Designing a nanobody against a gamma-butyrobetaine hydroxylase-like domain

A lysine lying beside a phenylalanine and an isoleucine marked this site, placing a positive charge next to a hydrophobic patch. The target was a gamma-butyrobetaine hydroxylase-like N-terminal domain-containing protein from Spirochaetia.

Target sequence: MLETIPDQISFDEKNLHIRWKDGKECSYDLLRMRKMCPCAQCRGGHETTAKRVTGSIQEIQLRSFRKVGRYALSLLWSDGHDLGIYTYDSMRQSCDQGIPYTPAGEEG

Starting nanobody: QVQLVESGGGMVQPGGSLRLSCAASGFTLYEYENSWVRRAPGKGPEWVSTIKAYSTHPSYADSVKGRFTISRDNAKNTLYLQMNSLKPEDTALYYCATDEWTGRTLRTHWGQGTQVTVSS

Computed backbone of the complex, before any changes:
């Protein structure tokens, strides 16, 4: 669907910006995205009771991003972390709900 | 002005072949990632194939591996999709897309699409 196809992706010092092909524009706070990185390491492993290990991060910069297939982005952070796969579905859903970036299966 | 223009679509019987072209102007295809995407009637877009910037190494969706070949002619600034052994499920509007970097912005350019219809 056009609502999960990005037409333009950019970032500044604080936000990642996506314009979707259906015309919706969304902004995502970069610190929030780093703290909510969906990779197993940042979630504290694969255990169902895992606690996030990113809670102490106070500042971050985005260095670059890459498209992963046609469904997600990989983000390279200033702390060298790049393991998160940020799906377009999760980014769009968070934006549509008016909440900060929230990975699939988690609560904002 | 950046433009992408697809051509080469048409009607073909199952088992037939078509070659799609995507002529680019306003930028150099080789410097960017180029893709083919298709949209079948009543369905969302489906990725078909990609060739990365500064590379000749392609990737393909499982549904087209072995039947489709993406290529790029840098002298003509044109992307191709050779489609062999076509099936009715390949019927779709085929788009070429190119990702362009400007600073920290990634913009995807799309063509208007060319229709491929596979029917007996």
């Amino acid at each position: 669907m056009l609502e999960t196809i990005p037409d333009q992706i950019s970032f500044d010092e604080k936000n990642l910006h996506i314009r979707w092909k259906d015309g919706k524009e969304c902004s995502y706070d970069l610190l929030r995205m780093r703290k909510m990185c969906p990779c197993a390491q940042c979630r504290g492993g694969h255990e169902t009771t895992a606690k996030r290990v990113t809670g102490s991060i106070q500042e971050i910069q985005l260095r670059s991003f890459r498209k992963v297939g046609r469904y997600a982005l990989s983000l390279l952070w200033s702390d060298g972390h790049d393991l998160g796969i940020y799906t377009y579905d999760s980014m769009r859903q968070s934006c549509d709900q008016g909440i900060p970036y929230t990975p699939a299966g988690e609560e904002g | 002005q950046v433009q992408l223009v697809e051509s080469g679509g048409g009607m073909v019987q199952p088992g037939g072949s078509l070659r799609l072209s995507c002529a680019a102007s306003g930028f150099t295809l080789y410097e960017y990632e180029n893709s083919w995407v298709r949209r079948a009637p009543g369905k969302g877009p489906e990725w078909v194939s990609t060739i990365k910037a500064y590379s000749t190494h392609p990737s393909y969706a499982d549904s087209v591996k072995g039947r489709f070949t993406i290529s790029r002619d840098n002298a003509k600034n044109t992307l191709y999709l050779q489609m062999n052994s076509l099936k009715p499920e390949d019927t779709a509007l085929y788009y070429c897309a190119t990702d362009e970097w400007t600073g920290r912005t990634l913009r995807t350019h799309w063509g208007q699409g060319t229709q491929v219809t596979v029917s007996s």

All structures and binding outcomes came from computational prediction rather than measurement. Numbering is sequential along each chain and follows no antibody scheme.

The lysine was target K67, and its neighbors were F65 and I9. The binder's CDR3 loop covered them and formed backbone hydrogen bonds with target D7 and I9, while its framework met the target's N-terminus, K21 and R70. Each trial mutated the best binder so far, called the incumbent.

1. The first trial made D99G, R104Y, L106F and T108E in CDR3. D99 had formed a salt bridge with target K67, R104 had rested on F11, L106 had covered the hydrophobic patch, and T108 had paired with the D7 backbone. The set was predicted to be damaging. No reliable complex emerged, so no single mutation could be blamed.

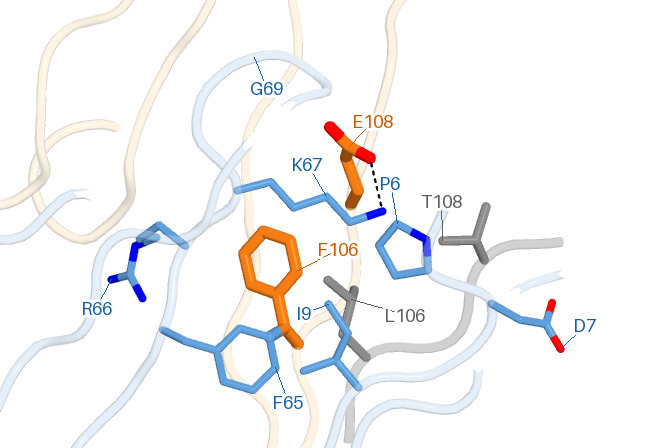
Binder mutations L106F and T108E near target D7, I9, F65 and K67, with old side chains gray, new ones orange and target residues blue. Throughout, dashed lines are the polar contacts of just the one model drawn; only those that persist from model to model count as bonds in the text.

2. D99Y, W101Y, R104K and L106Y replaced residues that touched target K67, F65, F11 and the hydrophobic patch, respectively. This combination was computed to be unfavorable, and its binding mode was uncertain. Losing the salt bridge may have contributed.

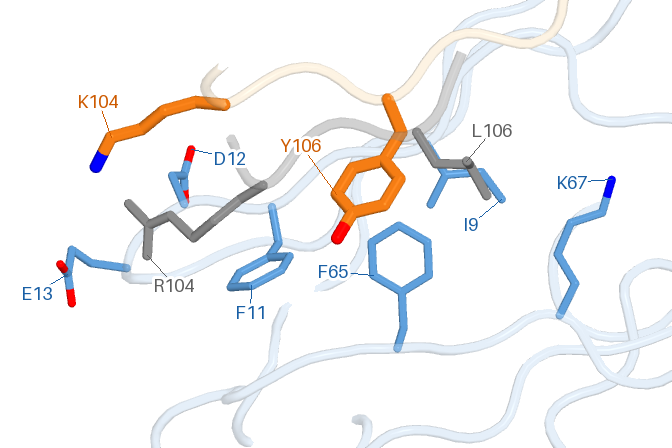
L106Y and R104K laid onto the incumbent's pose, near target I9, F11, F65 and K67.

3. D99M, W101Q and L106Y again altered the residues facing target K67, F65 and I9, while T105V changed a threonine lying against target Q8 and S10. The result was predicted to be damaging. The binder could not be placed with confidence, which left the cause open.

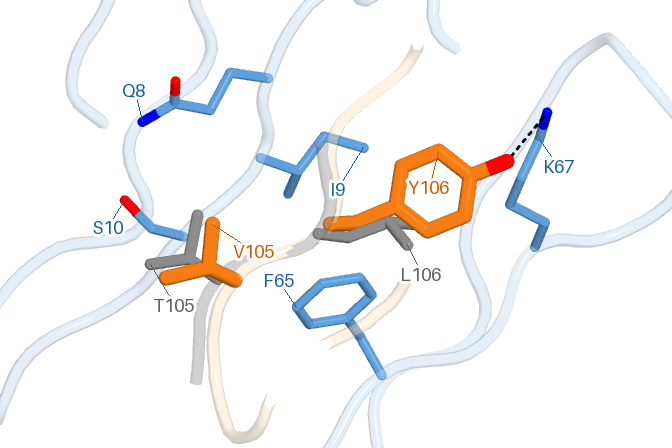
L106Y and T105V beside target Q8, I9, S10, F65 and K67.

4. Next came D99K, R104S, T105A and L106I, at positions contacting target K67, F65 and the strand from Q8 to F11. They were computed to be unfavorable and yielded no dependable structure. A lysine at 99 might have repelled target K67, though that effect was not isolated.

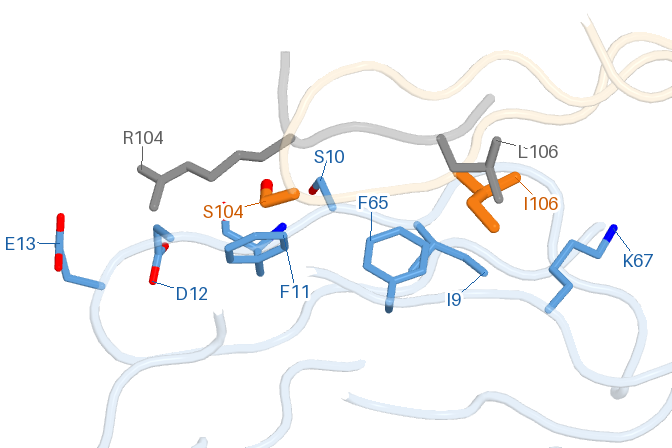
L106I and R104S superimposed on the incumbent's pose, with target I9, F11, F65 and K67.

5. K52Y, A53P, T56N and H57P changed CDR2 residues that had no stable contact with the target. Together they were predicted to be damaging, so the starting design remained the incumbent. The complex was poorly defined, and contacts offered no explanation.

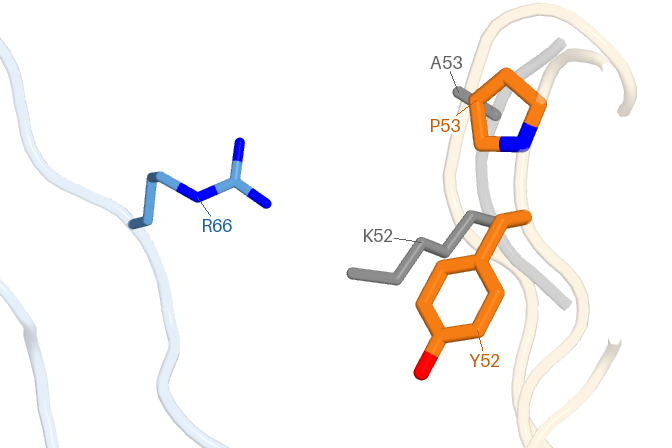
K52Y and A53P laid onto the incumbent's pose, near target R66.

6. W101Y alone replaced the CDR3 tryptophan that lay against target F65. It was predicted to be advantageous and was carried forward. Y101 held no lasting contact itself, but binder R104 gained a backbone hydrogen bond with target F11 and a salt bridge with E13. The smaller ring may have let the loop settle differently.

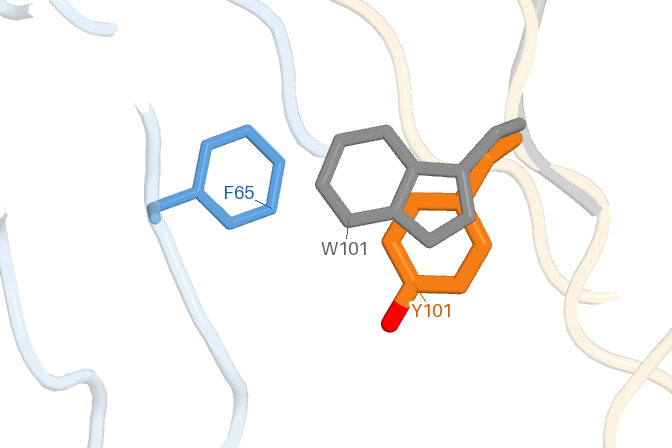
W101Y beside target F65.

7. D99E lengthened the acid paired with target K67, G103T replaced a glycine with no stable contact, and T105Y enlarged the residue over target Q8 and S10. Computed to be favorable, all three entered the incumbent. E99 kept the salt bridge and also pressed against K67, T103 paired with the F65 backbone, and Y105 still covered Q8 and S10. Binder Y101 now touched F65 and K67 and hydrogen-bonded to the K67 backbone, while R104 lost its two recent bonds. A fuller hold around target F65 and K67 probably outweighed that loss.

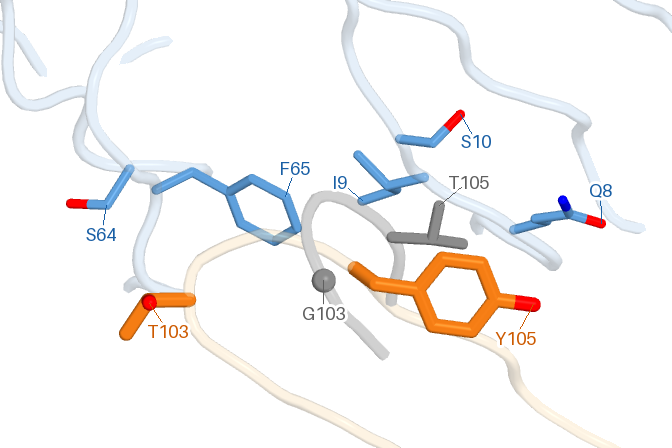
T105Y and G103T with target Q8, S10, S64 and F65.

8. A53D and H57P, at noncontacting CDR2 positions, accompanied R107K and T108E in CDR3. R107 had touched and hydrogen-bonded to target Q8, close to the like-charged R19, and T108 had paired with the D7 backbone. The set was predicted to be advantageous and was kept. K107 lay against D7 and Q8 and formed a salt bridge with D7. E108 retained the backbone pairing and added packing and a backbone hydrogen bond to target K21, while binder W110 reached target L2. These additions plausibly secured this end of CDR3, although the credit could not be divided.

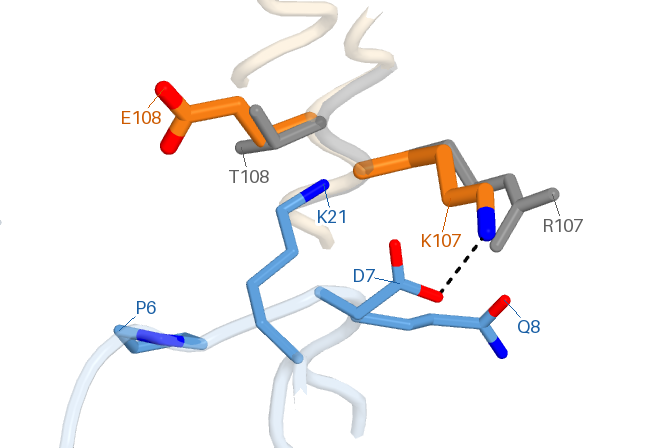
R107K and T108E with target P6, D7, Q8 and K21.

9. E99L and K107R replaced the salt-bridge partners of target K67 and D7, Y101R replaced the ring spanning F65 to K67, and L106T changed the leucine on the patch. The outcome was computed to be strongly unfavorable, with no trustworthy binding mode. Disturbing three of K67's partners at once was a possible cause.

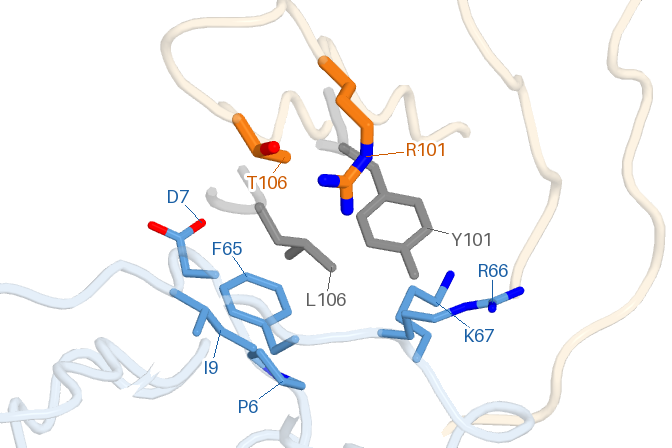
L106T and Y101R overlaid on the incumbent's pose, near target I9, F65, R66 and K67.

10. T50E changed a CDR2 residue that grazed target R70. With it came Y101W, R104V and K107S, whose predecessors had engaged target F65 to K67, F11 and the R63 backbone, and D7 and Q8, respectively. These mutations were predicted to be severely damaging. No reliable complex was obtained, but the new side chains probably sacrificed several polar bonds.

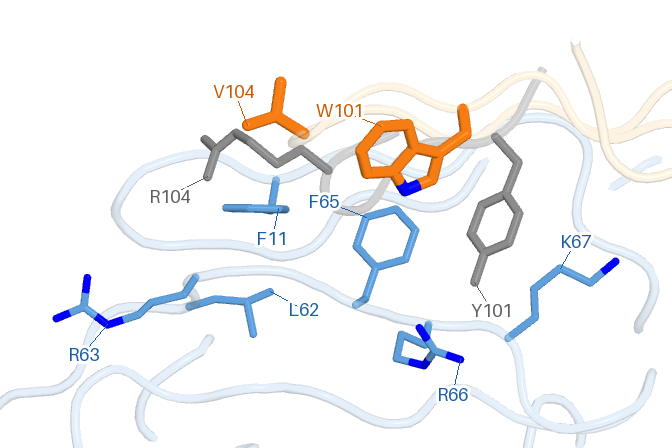
R104V and Y101W near target F11, R63, F65 and K67.

11. Y32N replaced a CDR1 tyrosine that had no persistent target contact. On its own, it was computed to be highly unfavorable. N32 made no stable contact either, but framework R39 and P45 lost their hold on target M1, L2 and I5. Meanwhile, binder Y105 gained contact with target S10, and E108 a salt bridge with K21. This suggested a shift of the binder in this sequence background, with no evident local cause.

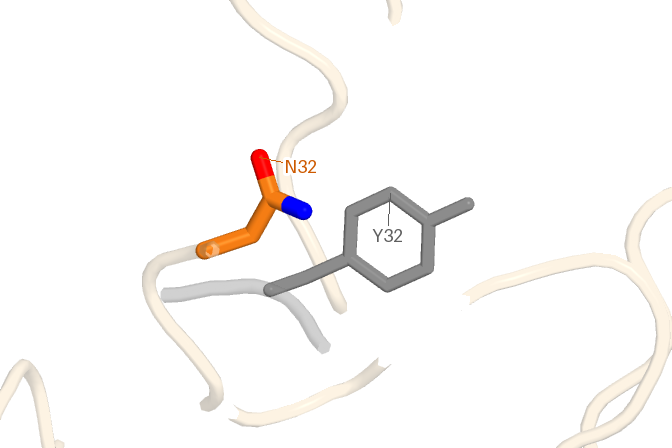
Y32N, with no target residue close enough to be drawn.

12. T50V, Y101I, Y105K and L106I altered a marginal contact with target R70, the ring over F65 to K67, a hydrogen bond to Q8 and the leucine on the patch. The variant was predicted to be very damaging and could not be positioned reliably. Removing two interface tyrosines may have been part of the cost.

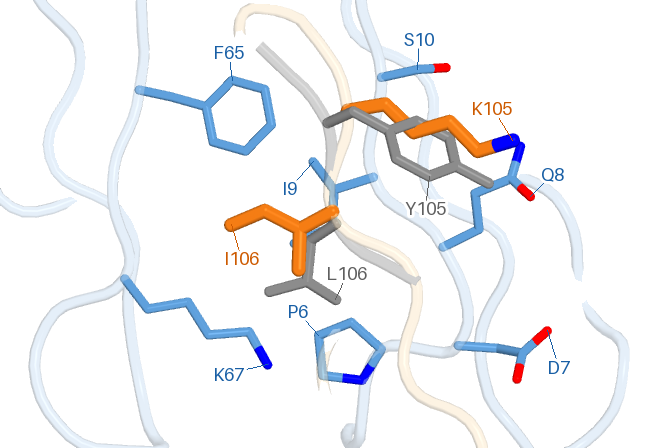
L106I and Y105K beside target Q8, I9, F65 and K67.

13. T28G and Y32N in CDR1 were combined with Y54D and P58I in CDR2, all at positions without a stable target contact. The group was computed to be favorable and became part of the incumbent. No contacts were gained or lost to explain the improvement. Y32N had been predicted to be very damaging alone, so its effect apparently depended on the accompanying mutations.

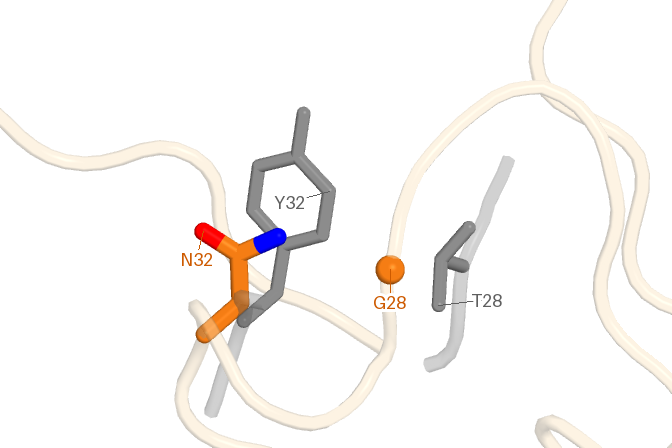
T28G and Y32N, with no target residue within drawing range.

14. Y101G, T102Q, R104L and Y105R rewrote the middle of CDR3. Y101 had spanned target F65 to K67, T102 had brushed F65, R104 had engaged F11 and R63, and Y105 had rested on Q8. The change was predicted to be highly damaging, leaving the complex unresolved. Glycine at 101 could have both removed packing and loosened the loop.

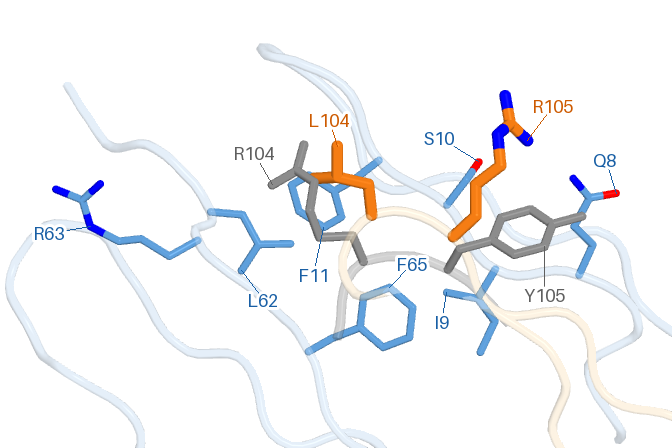
R104L and Y105R near target Q8, S10, F11 and R63.

15. L106T by itself replaced the leucine that touched target I9, F65 and K67 and paired with the I9 backbone. It was computed to be strongly unfavorable. T106 kept the backbone bond but packed only against F65. Binder Y101 also lost its contacts with F65 and K67, and a new salt bridge from E108 to K67 did not compensate. The smaller, more polar side chain probably covered the patch poorly and gave the loop less support.

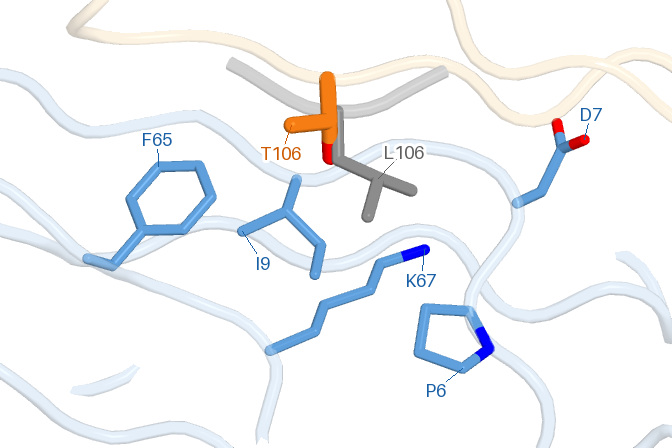
L106T with target I9, F65 and K67.

16. L106R put a long, charged side chain in place of the same leucine, amid target I9, F65 and K67. This too was predicted to be severely damaging, and no credible binding mode remained. Arginine probably suited neither the hydrophobic surface nor the nearby positive charge.

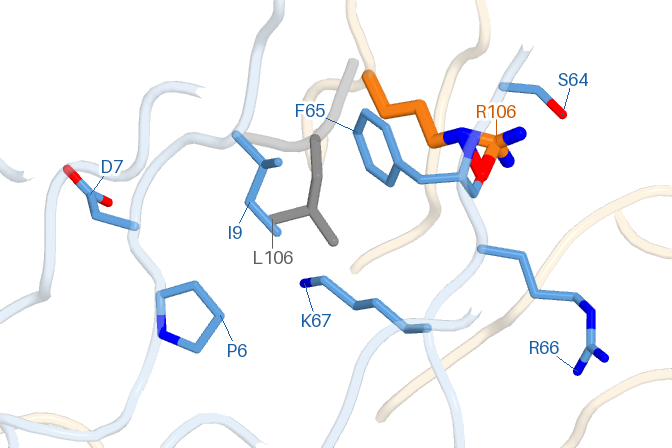
L106R near target I9, F65, R66 and K67.

17. Y101F and Y105F removed hydroxyls from the rings at target F65 to K67 and at Q8, L106Y enlarged the residue on the patch, and E108Q neutralized the residue at D7 and K21. The set was computed to be unfavorable. Y106 kept leucine's contacts and added target P6, Q108 gained a hydrogen bond to the P6 backbone, and F105 stayed on Q8. F101, however, lost both the packing and the hydrogen bond with K67. That loss may have outweighed the gains, though the mutations were not separated.

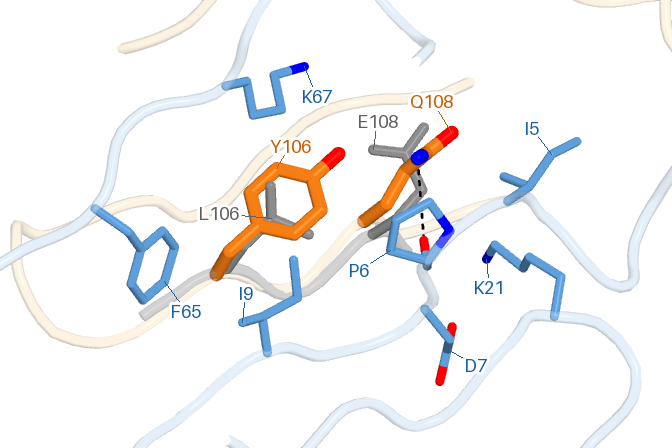
L106Y and E108Q with target P6, D7, I9, K21, F65 and K67.

The best design was that of trial 13, predicted to be far more favorable than the start and modelled with a confident interface. It carried T28G, Y32N, A53D, Y54D, H57P, P58I, D99E, W101Y, G103T, T105Y, R107K and T108E.

Final nanobody: QVQLVESGGGMVQPGGSLRLSCAASGFGLYENENSWVRRAPGKGPEWVSTIKDDSTPISYADSVKGRFTISRDNAKNTLYLQMNSLKPEDTALYYCATEEYTTRYLKEHWGQGTQVTVSS

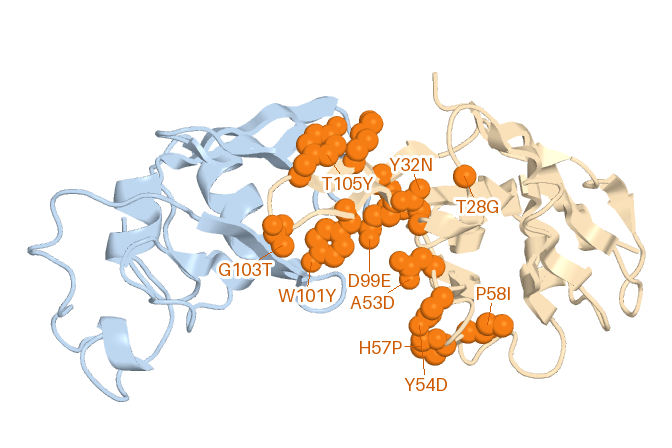
The whole final complex, with the target pale blue, the binder pale orange and side chains that differ from the start as orange spheres.

The predictions favored a CDR3 that paired its backbone with two target strands, through binder positions 103 at F65, 106 at I9 and 108 at D7. The clearest side-chain preference was for the nonpolar leucine at 106, over target I9, F65 and K67. Around it, the best design used glutamate at 99 for the charge of K67 and tyrosine at 101 for packing and a bond to the K67 backbone. Arginine at 104 met target F11 and R63, tyrosine at 105 met Q8, lysine at 107 met D7 and glutamate at 108 met K21, although these were tested only in groups. Framework R39, P45, W47 and W110 covered the target's N-terminus, K21 and R70, and binder T50 hydrogen-bonded to R70.

The predictions disfavored a small polar or positively charged residue at 106, and combinations that removed the acid at 99 or the tyrosine at 101. They also argued against treating CDR1 and CDR2 as freely changeable, since mutations there moved the computed outcome in both directions even at positions with no stable target contact.